# Minibinder variants against a bacterial hemerythrin HHE family protein

The target is a bacterial cation-binding hemerythrin HHE family protein.

Target sequence: MNSTLIFQEPTQAVVLGYAPMDDVHAEFADVIARAAACNDADFMSCLDEVIRHLRSHFEAEDAWMRASDFPPKDCHMQEHAAVLRSADEVCALPAERQVDVGRAFVRELADWFPGHADYLDSALAAWMCKRAHGGKPIVLHRREKSE

Starting binder: PRVEDYLRVIRRILGLLRERDPEGREELKKLLQRFNKKVKSGDATDEDFAEYAREALKIMRIRRQ

In silico complex, binder last:
Amino acid sequence: MNSTLIFQEPTQAVVLGYAPMDDVHAEFADVIARAAACNDADFMSCLDEVIRHLRSHFEAEDAWMRASDFPPKDCHMQEHAAVLRSADEVCALPAERQVDVGRAFVRELADWFPGHADYLDSALAAWMCKRAHGGKPIVLHRREKSE
Amino acid sequence: PRVEDYLRVIRRILGLLRERDPEGREELKKLLQRFNKKVKSGDATDEDFAEYAREALKIMRIRRQ
């Protein structure tokens, strides 16, 4: 009912309003924070959690885009594929390079994600919400204005 | 392959969506605000979603070159 802002200023662009997507974004924040905070002895385990999350995260979003025929799905899925290719290359590195490059990879992901979420995933979230209401948008009105 | 080669590829791809340019960020915010008005009013068509995504990516990619 209320006028929920779809757009949030960049300082608070954590919740987009489509619960399945907001759930995977919350998990992304958790795995990134763990990988950024952990010591080198634990880092490979934390990196594995980040990469497993990326695969699951993008697979879910790609499936939503294909199933709903999201109009810009091809370019959005290309961005996901590029990130996953980079993750695969990190996993294939010699052991003596994995911690340093892996930490750089995690840092680049953390820098990348807010823009991806704010400007690309937000459109997908809006699309999925529109589809959930049978193609009819939620009409924002007071259930009983003075009623 | 050197570590720097891997980082260069990662940064090139991820940098397409990174906002380091205040002018580009302001353009994106205005574009999103216009798009969100159509979504909130129920007027957003499939073409509006496609146009929004194309314009957003153009701002991100072009501003880097």

All structures and binding changes are computational predictions, unconfirmed by measurement.

## Variant 1

Computed against the starting binder, L57→I is positive for binding. In helix 3, isoleucine keeps leucine's packing on target C75 and L120 and adds target E79. The two are isomers, so the gain probably reflects shape. This variant becomes the template.

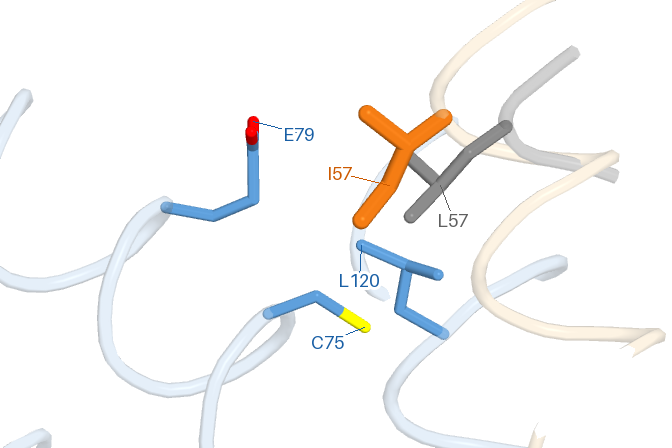
Binder L57→I beside target C75, E79 and L120, with the old side chain gray, the new one orange and target residues blue. Throughout, dashed lines are the polar contacts of just the one model drawn; a bond that most other predictions lack is treated as absent in the text.

## Variant 2

Given Y52→L, the model expects greatly diminished binding. The helix 3 tyrosine packs on target Y119 and A123 and hydrogen-bonds to the Y119 backbone. Leucine yields no reliable complex, suggesting that the ring, the hydroxyl or both are needed. The template stays.

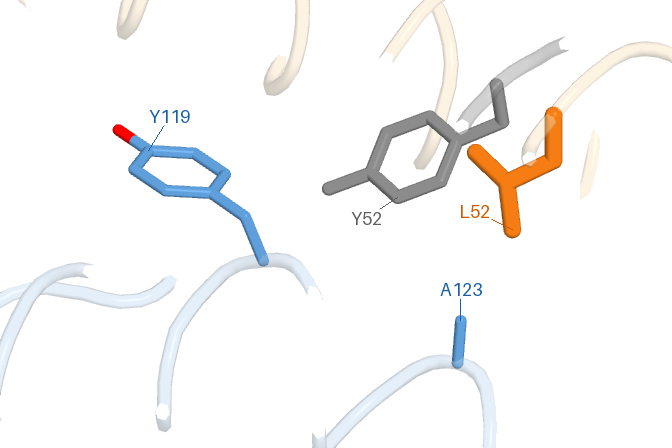
Binder Y52→L with target Y119 and A123.

## Variant 3

The model indicates that L32→I greatly weakens the interface. Binder L32, in helix 2, rests on target Y119, whereas the isoleucine variant cannot be placed with confidence. Branching nearer the backbone may spoil the fit or the helix, so the swap that helps at position 57 is rejected here.

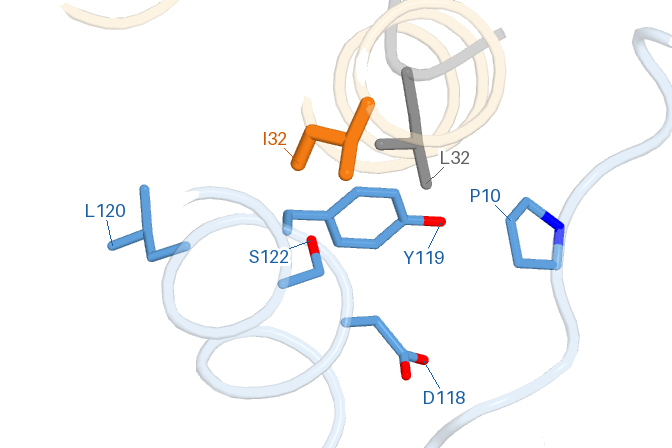
Binder L32→I, overlaid on the template's pose, near target D118, Y119 and L120.

## Variant 4

With P1→Y + V3→Q + L16→R, the binder is predicted to bind about as before. Position 1 keeps its backbone hydrogen bond to target R97. In helix 1, Q3 replaces packing on target D100 with a hydrogen bond to its backbone. Loop residue R16 preserves packing on target D111 and W112 and hydrogen-bonds to the D111 backbone. The added bonds bring no evident net gain, and the template is unchanged.

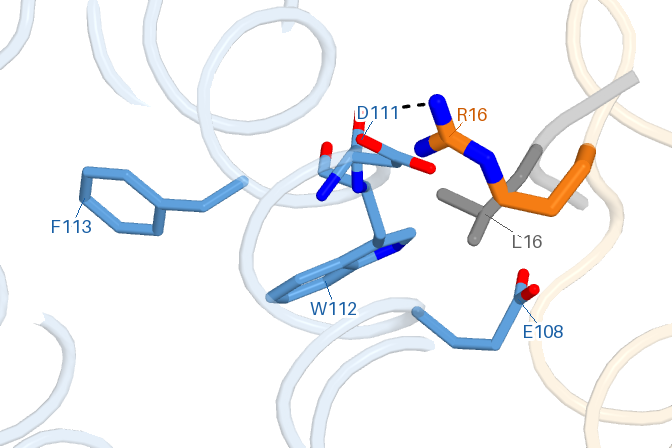
Binder L16→R near target E108, D111 and W112.

## Variant 5

Computed against the template, L16→D + Y52→R + M60→Q is strongly negative for binding and is discarded. No dependable pose emerges. The mutations put an acid near target D111, remove the ring against target Y119, and replace the helix 3 methionine on target L120 with a polar residue. Variant 2 suggests that losing Y52 could suffice.

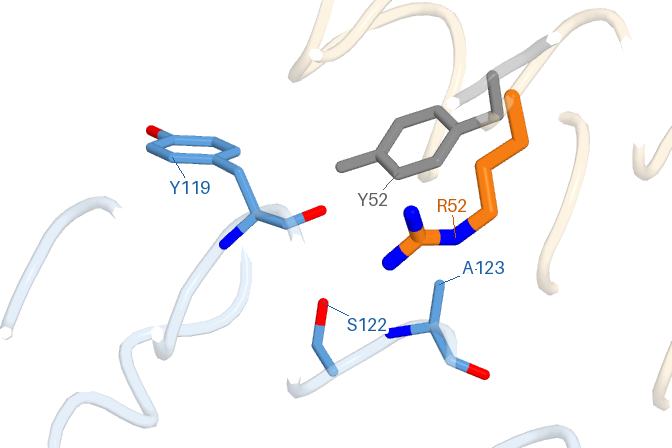
Binder Y52→R, overlaid on the template's pose, near target Y119, S122 and A123.

## Variant 6

Given L28→H + D46→H + F49→Y, expected binding is sharply diminished. In the template, L28 in helix 2 meets target Y119. In helix 3, D46 touches target P71 and W127, and F49 lies against target F70, P71, A123 and W127. The variant's placement is uncertain, and it is dropped. Added polarity at positions 28 and 49 may suit these surfaces poorly, but neither change is isolated.

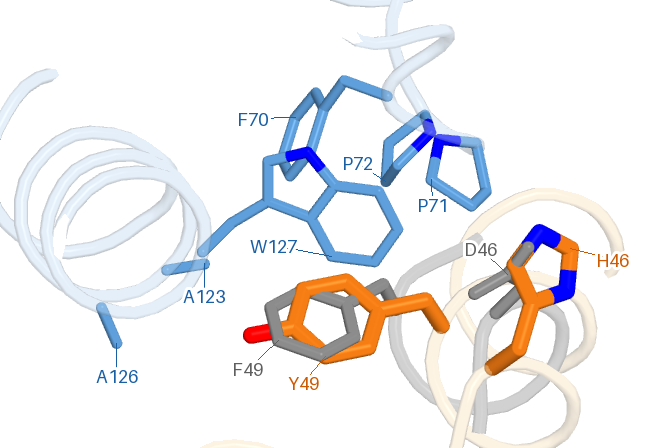
Binder F49→Y + D46→H near target F70, P71, A123 and W127.

## Variant 7

According to the model, L16→E + E19→D + I57→P greatly weakens the interface. The variant has no credible pose and is set aside. Proline probably disrupts helix 3 where I57 meets target C75, E79 and L120, while target D111 could repel binder E16. Binder loop residue E19 has no stable contact to lose.

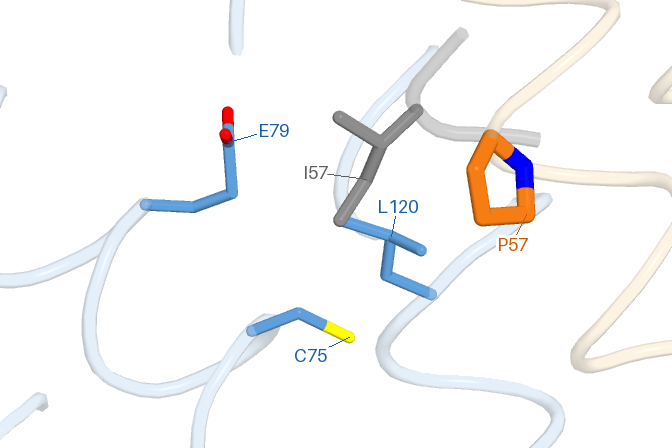
Binder I57→P, overlaid on the template's pose, with target C75, E79 and L120.

## Variant 8

With R25→P + S41→M + I57→V, the binder is predicted to bind far more loosely. In helix 2, R25 only grazes target Y119 and S41 makes no lasting contact. The lack of a reliable pose may reflect proline distorting that helix, or valine underfilling the site at target C75, E79 and L120. The template stays.

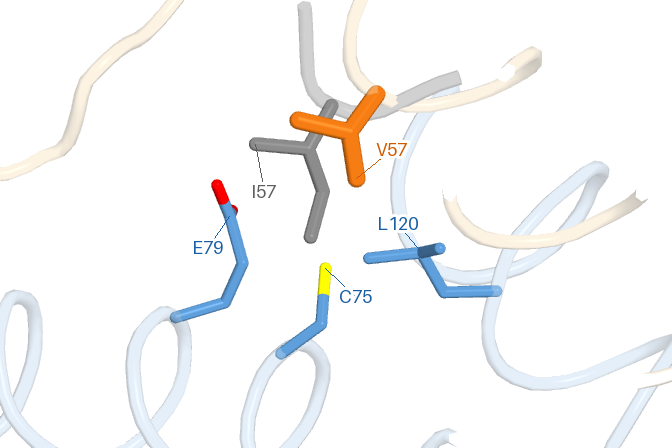
Binder I57→V with target C75, E79 and L120.

## Variant 9

Computed against the template, Y6→R is essentially flat for binding. The helix 1 tyrosine packs on target L93 and V101, whereas arginine finds no steady partner and the binder shifts. This packing appears dispensable, but the mutation offers no advantage and is not kept.

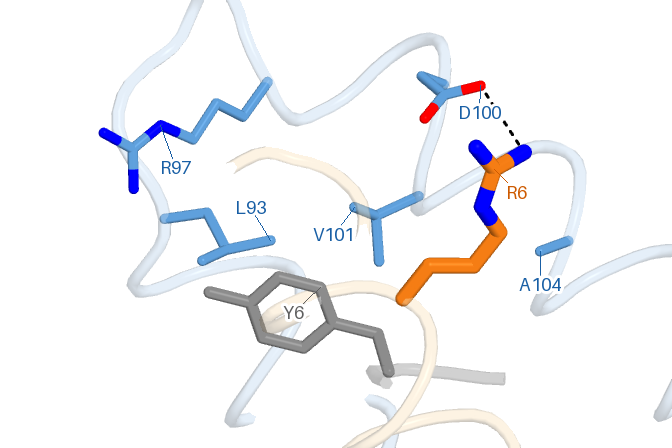
Binder Y6→R near target L93, R97 and V101.

## Variant 10

Given R11→Y, the model expects diminished binding. Binder R11, in helix 1, packs against target E108 and forms a salt bridge with it. Neutral tyrosine cannot supply that charge pairing, which may explain why its pose is uncertain. Arginine is retained.

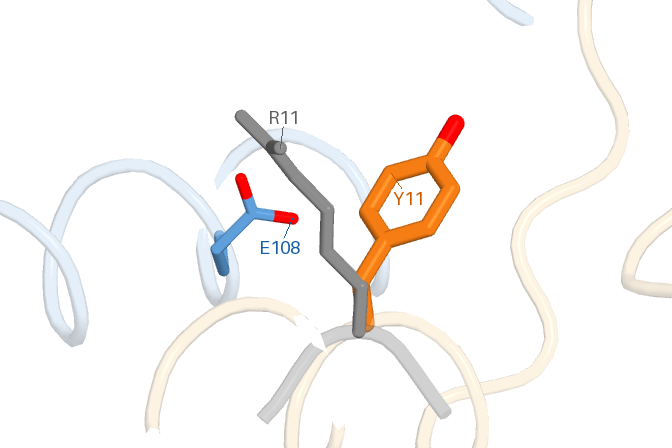
Binder R11→Y with target E108.

## Variant 11

In the model, L7→W + I10→Q + G42→E severely weakens the interface. In helix 1, L7 contacts target A104 and I10 contacts target F105 and E108, while loop residue G42 has no steady partner. Crowding at position 7 or lost hydrophobic packing at position 10 could account for the absence of a trustworthy pose. The variant is rejected.

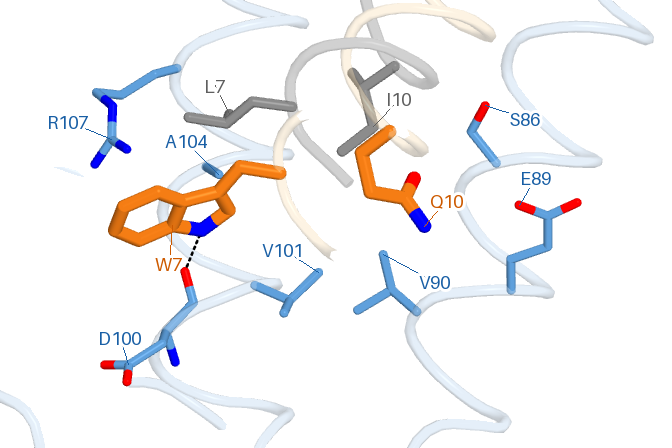
Binder I10→Q + L7→W near target S86, V90, V101 and A104.

## Variant 12

With L28→Q + K29→R + D46→Y, looser binding is predicted. The mutations alter the binder's packing on target Y119, its helix 2 salt bridge to target E9, and its contact with target P71 and W127, respectively. No convincing complex results, and the template stands. Arginine preserves the charge, so positions 28 and 46, also changed in variant 6, are the likelier causes.

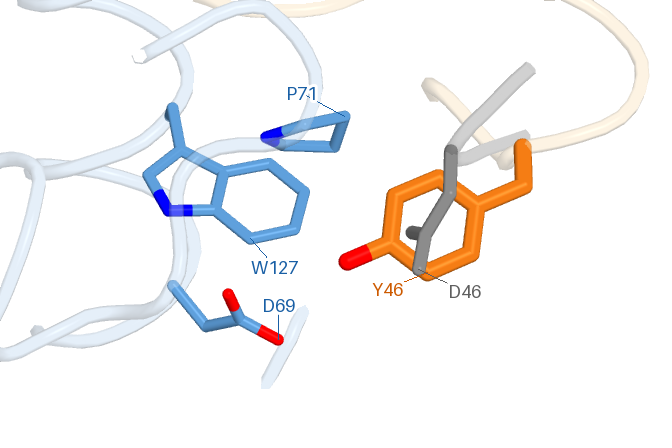
Binder D46→Y, overlaid on the template's pose, near target D69, P71 and W127.

## Variant 13

Computed against the template, K29→E is positive for binding. The charge reversal gives up the salt bridge to target E9, and glutamate instead packs on and hydrogen-bonds to target Y119. Engaging this tyrosine, already contacted by binder L28, L32 and Y52, seems worth more than the ion pair. This variant becomes the template.

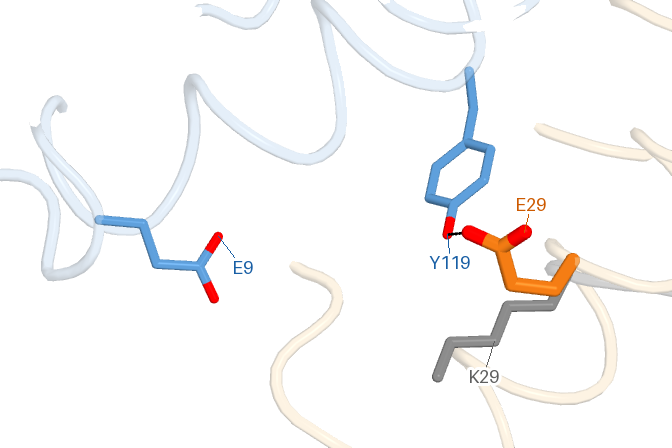
Binder K29→E with target E9 and Y119.

## Variant 14

Given L16→Y + L17→G + N36→F, the model expects improved binding. Loop positions 16 and 17 move from glancing contacts with target E79 and W112, respectively, to equally light ones with target D111. At position 36 in helix 2, asparagine's contact with target L140 gives way to phenylalanine packing on target S122, A123 and A126, whose small side chains leave room for a ring.

The binder also shifts. Its R18 trades a salt bridge with target E108 for one with target D118 and packs on target P114, while its R20 pairs with E108. The gain cannot be assigned to one mutation, and all three enter the template.

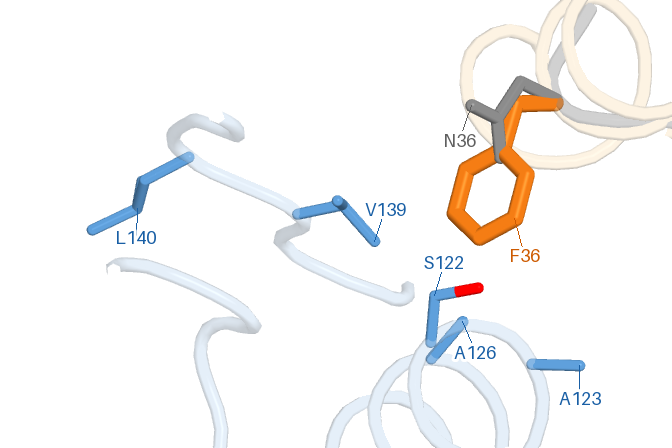
Binder N36→F near target S122, A123, A126 and L140.

## Variant 15

The model indicates that V3→A + E19→L + F36→N leaves interface strength about the same. Binder A3 loses packing on target V101, L19 skims target G115 and Y119, and N36 leaves the patch around target A123, only brushing target L5. In the shifted pose, binder R18 loses its bridge to target D118, but binder Y16 hydrogen-bonds to target E79 and W112. These changes may offset each other, so F36 appears replaceable in this setting. The template stays.

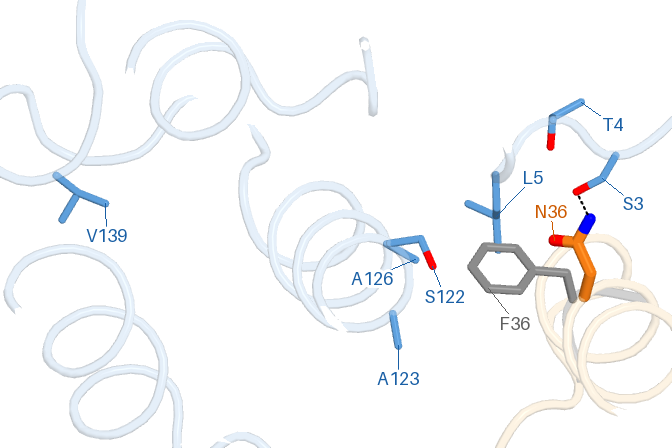
Binder F36→N near target L5, S122, A123 and A126.

## Variant 16

With I10→D + Y52→R + A56→G, the binder is predicted to bind much more loosely. Aspartate places a charge against target F105 and near acidic E108, and arginine again displaces the tyrosine on target Y119. Binder A56 scarcely contacts target L120, but glycine may loosen helix 3. Any of these could explain the unresolved pose, and none is kept.

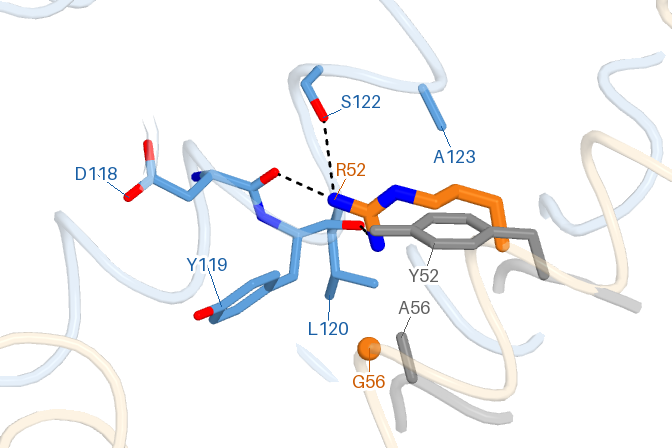
Binder Y52→R + A56→G near target Y119, L120 and A123.

## Variant 17

Computed against the template, V9→L + I13→V + F49→W is strongly positive for binding. In helix 1, position 9 loses a faint contact with target S86, while V13 keeps target A82 and adds V83. Binder W49 retains target P71, A123 and W127 and extends to F70 and A126.

Elsewhere, binder V3, Y6 and M60 gain packing on target D100, R97 and Y119, respectively, while binder F35 and D46 lose target A123 and W127. The larger ring plausibly fills its hydrophobic site better, although its contribution is not isolated. All three mutations are kept.

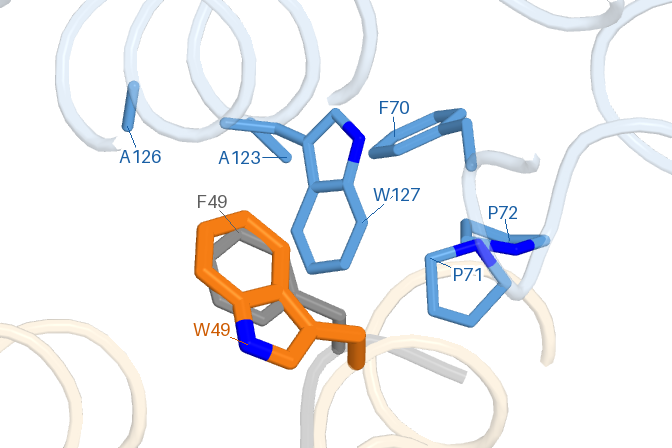
Binder F49→W among target F70, P71, A123, A126 and W127.

## Final design

Variant 17 is the best overall, with a confidently modelled interface and predicted binding far better than at the start. It carries V9→L + I13→V + L16→Y + L17→G + K29→E + N36→F + F49→W + L57→I.

Final binder: PRVEDYLRLIRRVLGYGRERDPEGREELEKLLQRFFKKVKSGDATDEDWAEYAREAIKIMRIRRQ

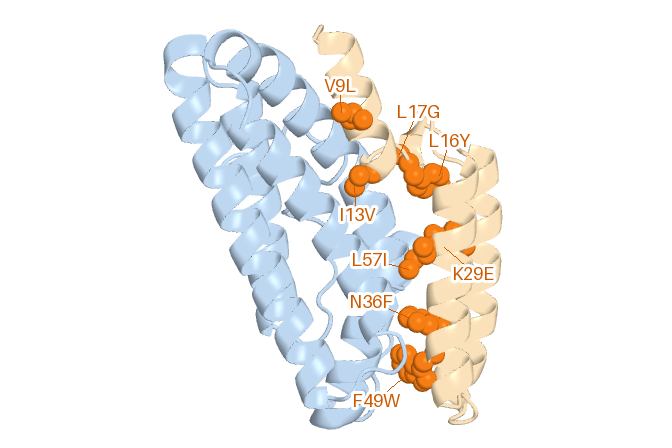
The final complex, with the target pale blue, the binder pale orange and side chains that differ from the start as orange spheres.

## What the predictions favor

The predictions favor a binder that surrounds target Y119, using tyrosine at position 52, leucine at 32 and glutamate at 29. Single mutations support each choice, as they do isoleucine at 57 against target C75, E79 and L120, and arginine at 11 against target E108.

Combined mutations point, less directly, to tryptophan at binder position 49 between target F70, P71 and W127, and to nonpolar residues at 10, 13 and 28. Binder L14 adds packing around target F105 and W112. The final model also pairs binder R18 with target D118, R20 with target D111, and R61 and R64 with target E79. Binder positions 3, 6 and 36 appear more tolerant.

The predictions argue against replacing binder Y52 or R11, or putting isoleucine at 32. Prolines within helices, acids at 16 and polar residues at 10 or 28 also look unfavorable, although each appears only alongside other mutations.